Mutating a nanobody against a DUF4258 domain-containing protein

The surface covered by this nanobody spanned the N-terminal end of a helix, neighbouring strands and adjoining loops of its target, a DUF4258 domain-containing protein from Eubacteriales. All structures and binding outcomes here were computed, and none was measured.

Target sequence: MENDILQEITRITRENGFRLTGHARDQMTARKLNTSLVKDILLNPRRLIRVDCRENDTYYKIQGGRFNRKLAVVIKDKVIVVTVM

Starting nanobody: QVQLQESGGGLVQAGGSLRLSCAASGRTSSVPIYGWFRQAPGKEREFVAAVYVSLGTTYYADSVKGRFTISRDNAKNTVFLQMNSLKPEDTAVYYCAGASSFRNLMRPEEYDYWGKGTQVTVSS

Here is the predicted structure of the unmutated complex.
């Protein structure tokens, strides 16, 4: 059921790529994480944790990749990574 | 803050088709998902179908796959449920629902907004 959204996130990542917000980049720097970890989650998602709509955007919290870490993303033409957890 | 109004219910013979509509008004920009649920007498409200607003991705209960189609008209803030090959066991009150946040789109308790329902009766 929820896997269809995860499949769409992966498809958009493959076709159009992804971007990190300034906030997400800061989190990665603070935790010494690289973009390959983010890409791994986007291409190998396991779970859709929750969906939240805020005023302008729908946020998808997903979990996956080799290390089972979590991202919050917004979907536009590209996948926009707003939080790395 | 979101009002939902269903229409299109009625009496139809088994094998027939019916199209339900759900008009959404109010702060609809805060609703990422709309769903259809149904409730037969003496039963709990059960998931039928859902559609994500921005991606258009759809989900169906196993009992309706291949027979029902959920869709949305963005310009009119209207959600539709096209019901084909109707069976007597599809007889129920059908509810339109919307949620501003959720973890499981199939659980009725996750939905914040509900219409009043529309009766669908399928005769044999």
């Amino acid at each position: 059921m929820e896997n269809d959204i995860l499949q769409e996130i992966t498809r958009i990542t493959r076709e159009n790529g992804f971007r990190l917000t300034g906030h997400a980049r800061d989190q990665m720097t603070a935790r010494k994480l690289n973009t390959s970890l983010v890409k791994d989650i986007l291409l190998n998602p396991r779970r859709l944790i929750r969906v939240d709509c805020r005023e302008n955007d729908t946020y998808y919290k997903i979990q996956g990749g080799r290390f089972n870490r979590k991202l919050a993303v917004v979907i536009k033409d590209k996948v926009i990574v707003v939080t790395v957890m | 803050q979101v009002q939902l109004q269903e229409s299109g219910g009625g009496l139809v013979q088994a094998g027939g088709s019916l199209r339900l509509s759900c008009a959404a008004s109010g702060r609809t920009s805060s609703v990422p998902i709309y769903g259809w649920f149904r409730q037969a007498p003496g039963k709990e409200r059960e998931f039928v179908a859902a559609v994500y607003v921005s991606l258009g991705t759809t989900y169906y209960a196993d009992s309706v796959k291949g027979r029902f189609t959920i869709s949305r008209d963005n310009a009119k803030n209207t959600v539709f449920l096209q019901m084909n090959s109707l069976k007597p066991e599809d007889t129920a009150v059908y509810y339109c629902a919307g949620a501003s946040s959720f973890r499981n789109l199939m659980r009725p308790e996750e939905y914040d907004y509900w219409g009043k329902g529309t009766q669908v009766t399928v005769s044999s």

Residues are numbered sequentially along each chain, without an antibody numbering scheme. Every mutation was made in the nanobody, on the running best, which was at first the starting sequence.

The first design was F102V in CDR3. Phe102 lay against target Val51 and shared a backbone hydrogen bond with it. The variant's affinity was estimated to be lower than that of the running best. It could not be placed reliably on the target, perhaps because valine left a gap where the ring had been.

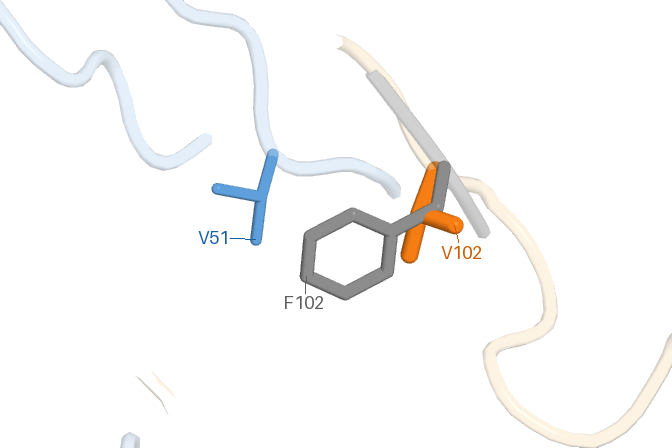
F102V beside target Val51, with the old side chain gray, the new one orange and target residues blue. Each close-up shows one of several predicted models, with close polar atoms joined by dashes; the text counts only contacts that most of the models share.

S100T/F102G changed both CDR3 residues that bonded backbone to backbone with the target, Ser100 with Cys53 and Phe102 with Val51. Predicted recognition was poorer, and the binding position was uncertain. Glycine may have loosened this stretch, although threonine could also have contributed.

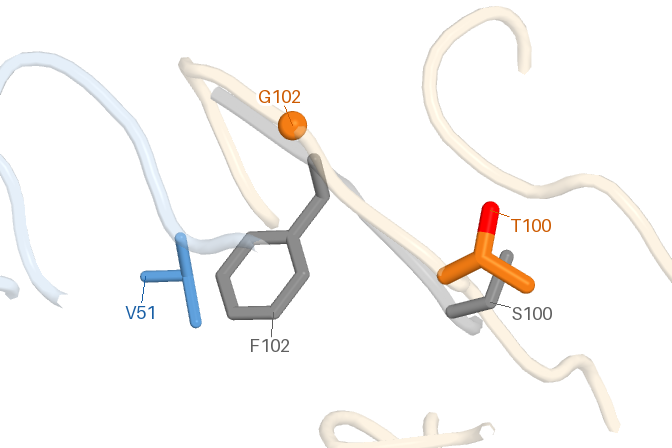
S100T/F102G with target Val51.

Y52D/S101Y replaced CDR2 Tyr52, which touched target Ile5 and Tyr60, and CDR3 Ser101, which touched target Asp52. Modelled affinity was compromised, and no dependable complex emerged. A charge facing nonpolar surface and a bulky ring beside the strand were both plausible causes.

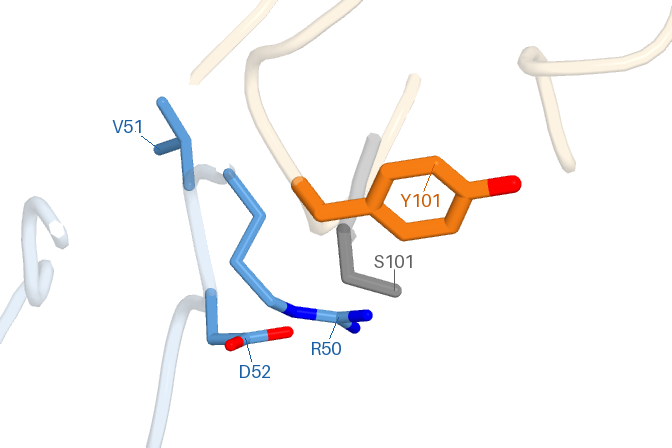
S101Y laid onto the earlier design's pose, near target Arg50, Val51 and Asp52.

P32I/F102V paired the valine mutation with a change at CDR1 Pro32, which rested on target Val51, Cys53 and Thr58, while Phe102 also met Val51. The variant was expected to bind more tightly and became the running best. Ile32 kept all three partners, and Val102 kept only the backbone bond. Nanobody Tyr52 shifted from target Tyr60 to Val51, Ser54 reached target Thr58, Leu55 reached Tyr60, and Ser101 stopped leaning on Asp52. Since F102V alone had scored lower, Ile32 made the difference in this background, possibly by filling the nonpolar patch better.

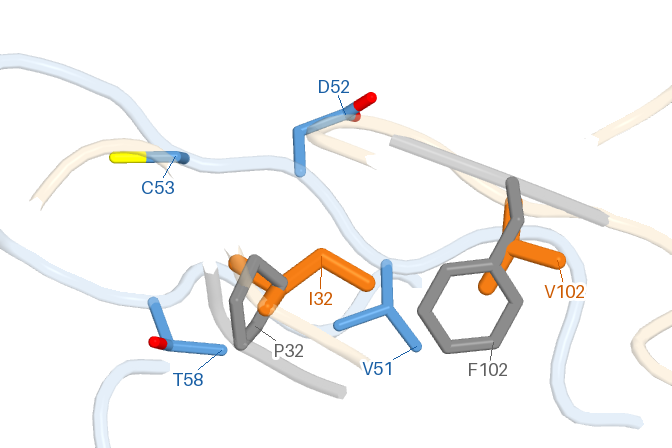
P32I/F102V with target Val51, Asp52, Cys53 and Thr58.

S54D altered CDR2 Ser54, which now touched target Thr58. Predicted affinity rose far above the running best, and the mutation was carried forward. Asp54 met both Thr58 and Tyr60 and hydrogen bonded to the latter, as serine had at the start. Its carboxylate was probably a stronger partner for the tyrosine hydroxyl.

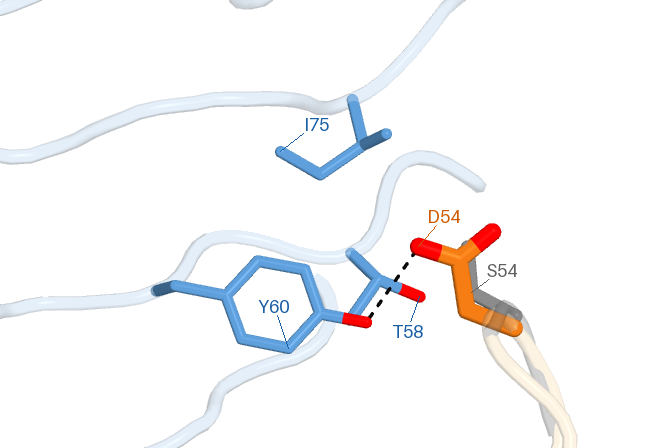
S54D with target Thr58, Tyr60 and Ile75.

Y52H changed Tyr52, which bridged target Ile5 and Val51. Affinity was estimated to be far lower than that of the running best, with no trustworthy placement. The smaller, more polar histidine probably covered these two hydrophobic side chains poorly.

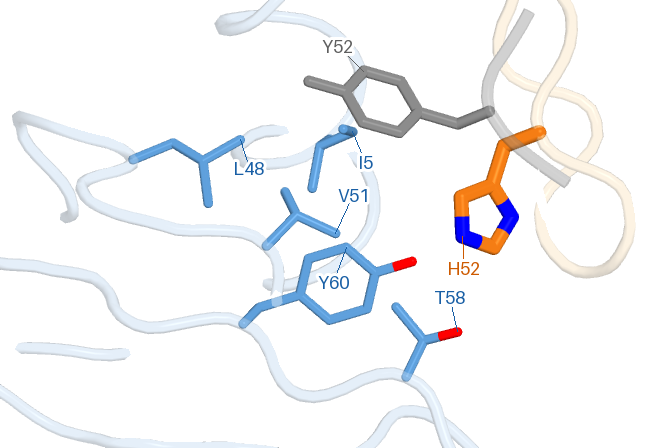
Y52H among target Ile5, Leu48, Val51, Thr58 and Tyr60.

L105H/M106R replaced two CDR3 residues that had no lasting contact with the target in the running best. Computed recognition was better, and both mutations were kept. Neither new side chain held a contact, although nanobody Tyr59 regained a hydrogen bond to the backbone of target Ile5. Any effect was presumably indirect and could not be assigned to either mutation.

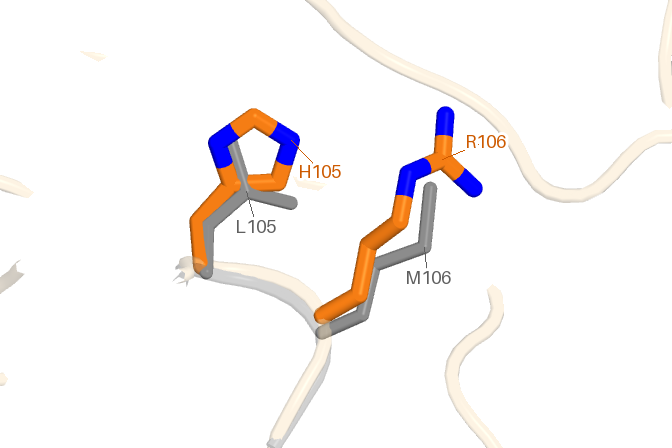
L105H/M106R, with no target residue close enough to be drawn.

S101P removed CDR3 Ser101, by then hydrogen bonded to target Asp52. Predicted affinity was severely compromised, and the complex was poorly defined. Proline lacks a hydroxyl and restricts the main chain, so it may also have disturbed the backbone bonds on either side.

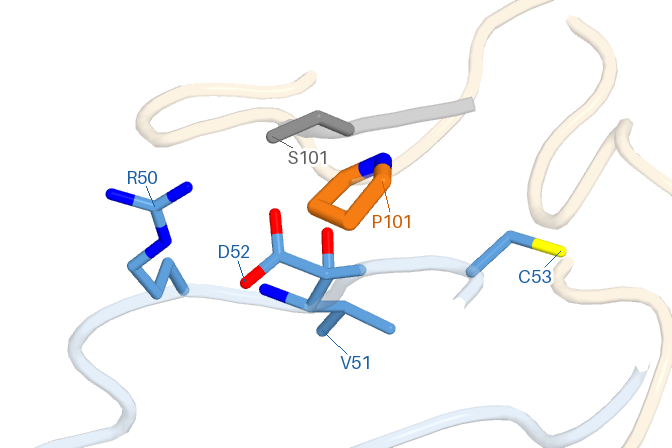
S101P laid onto the earlier design's pose, beside target Arg50, Val51, Asp52 and Cys53.

S29P/S100L changed CDR1 Ser29, hydrogen bonded to target Asn56, and Ser100, paired with the backbone of target Cys53. The variant was expected to bind far less tightly than the running best, and its position was unresolved. Losing the Asn56 bond or crowding the strand with leucine could each have been responsible.

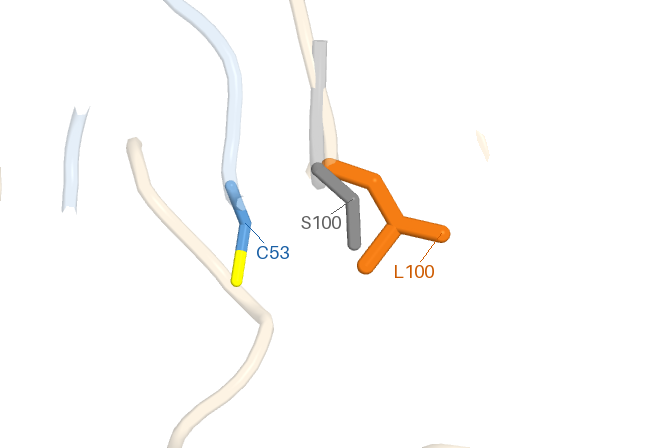
S100L laid onto the earlier design's pose, beside target Cys53.

G56A/T57S altered CDR2 Gly56, which had no stable target contact, and Thr57, which touched target Ile5. Modelled affinity sank far below the running best, and no reliable arrangement was found. The earlier contacts did not explain so large a loss from such small changes.

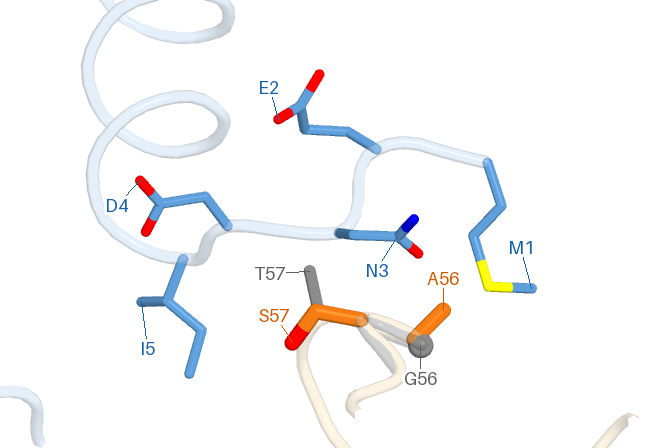
G56A/T57S laid onto the earlier design's pose, near target Met1 through Ile5.

I32V/G56M shortened Ile32, which lay on target Val51, Cys53 and Thr58, and enlarged the noncontacting Gly56. Affinity was estimated to be close to that of the running best, which stayed in place. Val32 kept Val51 and Cys53 and exchanged Thr58 for Asp52, while Met56 held no contact. A smaller branched side chain apparently suited the patch too, and position 56 did not strictly require glycine.

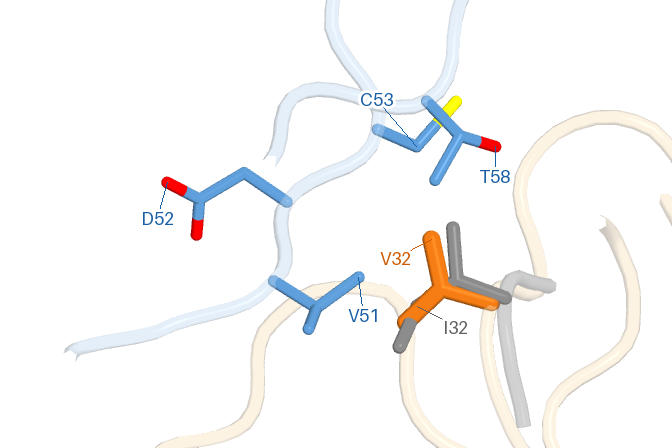
I32V with target Val51, Asp52, Cys53 and Thr58.

I32Y put an aromatic ring where Ile32 met target Val51, Cys53 and Thr58. Predicted recognition was much poorer, and the nanobody had no well-defined position. A site that had accepted proline, isoleucine and valine was probably too tight for tyrosine.

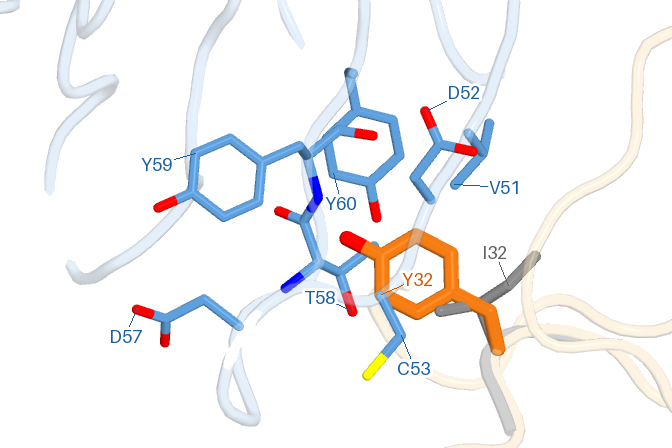
I32Y laid onto the earlier design's pose, near target Val51, Cys53, Thr58 and Tyr60.

Y52R/D54Y replaced Tyr52, against target Ile5 and Val51, and Asp54, against target Thr58 and bonded to Tyr60. Computed affinity was heavily compromised, with no dependable model of the complex. Arginine brought charge to a hydrophobic contact and tyrosine displaced a compact acceptor, so either could have hurt.

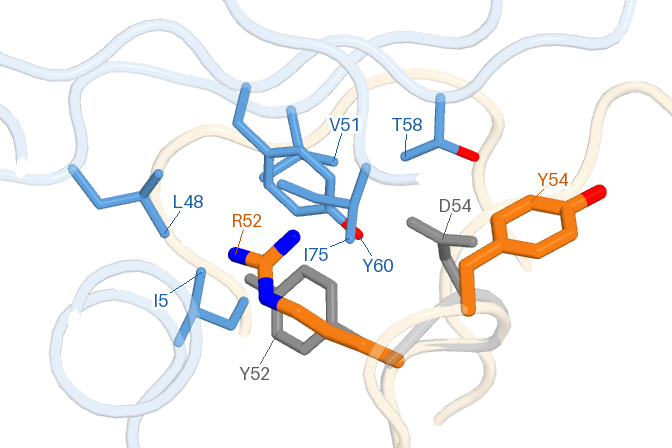
Y52R/D54Y laid onto the earlier design's pose, near target Ile5, Val51, Thr58 and Tyr60.

D54Y alone changed the aspartate that touched target Thr58 and bonded to Tyr60. The variant was expected to bind far less tightly than the running best and could not be placed reliably. This mutation was therefore enough for a large loss without Y52R, probably because tyrosine was too long to make the same bond.

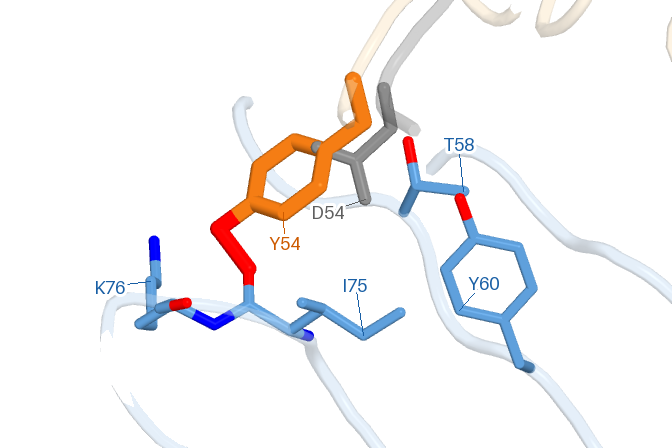
D54Y with target Thr58, Tyr60, Ile75 and Lys76.

T57S/R103Y changed Thr57, beside target Ile5, and CDR3 Arg103, which lay against the similarly charged target Arg50. Predicted affinity fell below the running best. Ser57 touched Asn3 and Ile5, while Tyr103 touched Ile49 and Arg50 and hydrogen bonded to the latter. Nanobody Ser101 still met target Asp52 but lost its hydrogen bond. That loss, or the missing threonine methyl, may have outweighed the relief of charge repulsion.

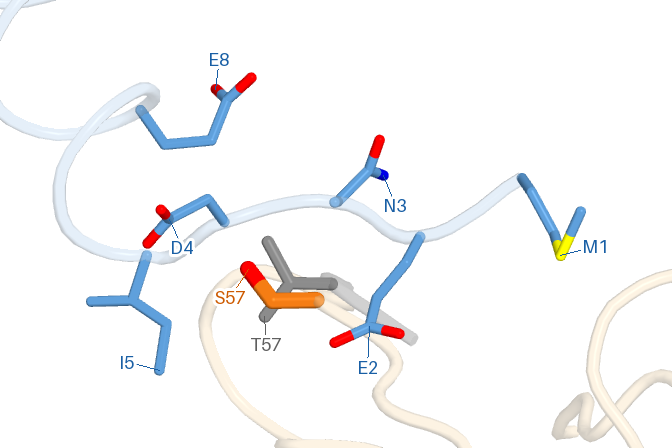
T57S near target Asn3, Asp4, Ile5 and Glu8.

I32R/G56L replaced Ile32, on target Val51, Cys53 and Thr58, and Gly56, which had no lasting partner. Affinity was estimated to be far lower than that of the running best, and the placement was uncertain. As methionine had been tolerated at 56, the long, charged arginine in a compact site was the likelier cause, though it was not isolated.

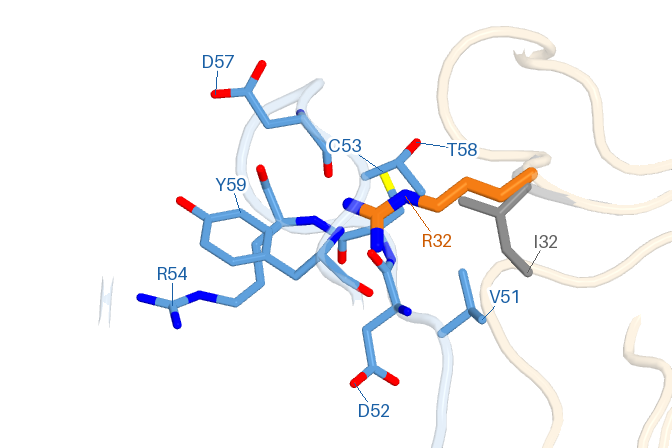
I32R laid onto the earlier design's pose, near target Val51, Cys53, Arg54 and Thr58.

D54H/R103K changed Asp54, which met target Thr58 and Tyr60, and Arg103, beside target Arg50. Modelled recognition was poorer. His54 kept the Tyr60 hydrogen bond, lost Thr58, and both touched Ile75 and bonded to its backbone. Lys103 still placed a positive charge against Arg50. Histidine may have been a weaker partner for Tyr60, but the two effects could not be separated.

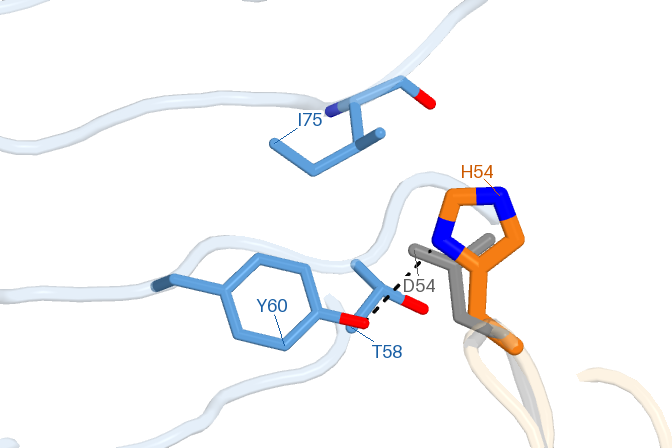
D54H with target Thr58, Tyr60 and Ile75.

The best design overall carried P32I/S54D/F102V/L105H/M106R. It was predicted to bind far better than the starting nanobody, through a confidently modelled interface.

Final nanobody: QVQLQESGGGLVQAGGSLRLSCAASGRTSSVIIYGWFRQAPGKEREFVAAVYVDLGTTYYADSVKGRFTISRDNAKNTVFLQMNSLKPEDTAVYYCAGASSVRNHRRPEEYDYWGKGTQVTVSS

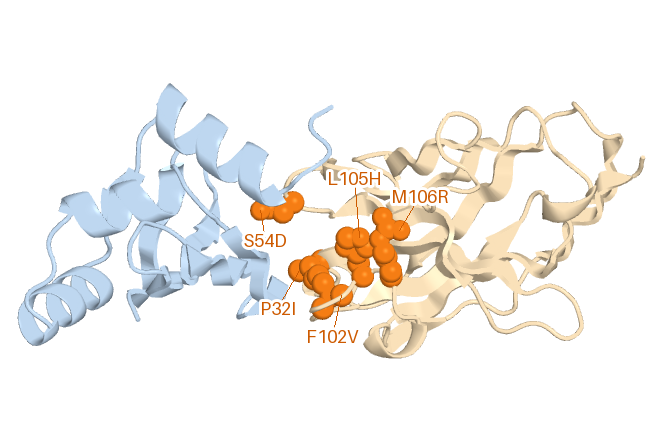
The final complex, with the target pale blue, the nanobody pale orange and the side chains that differ from the start as orange spheres.

The predictions favored a compact aliphatic residue, isoleucine or valine, at nanobody position 32 against target Val51 and Cys53. In CDR2 they favored Tyr52 across target Ile5 and Val51, and Asp54 as a short hydrogen-bond acceptor for target Tyr60. Leu55, Thr57 and Tyr59 completed the contact with the target helix, while Ser29 bonded to target Asn56.

In CDR3, the favored design paired the backbones of Ser100 and Val102 with target Cys53 and Val51, with Ser101 bonded to Asp52 between them. Valine at 102 was favored only in the company of a change at 32, and His105 and Arg106 helped as a pair without steady contacts. The predictions argued against bulky residues at 32, histidine at 52, tyrosine at 54 and proline at 101, and less directly against charge at 32 or 52. Designs that removed the like-charge pairing at Arg50 or added hydrogen bonds were not necessarily preferred.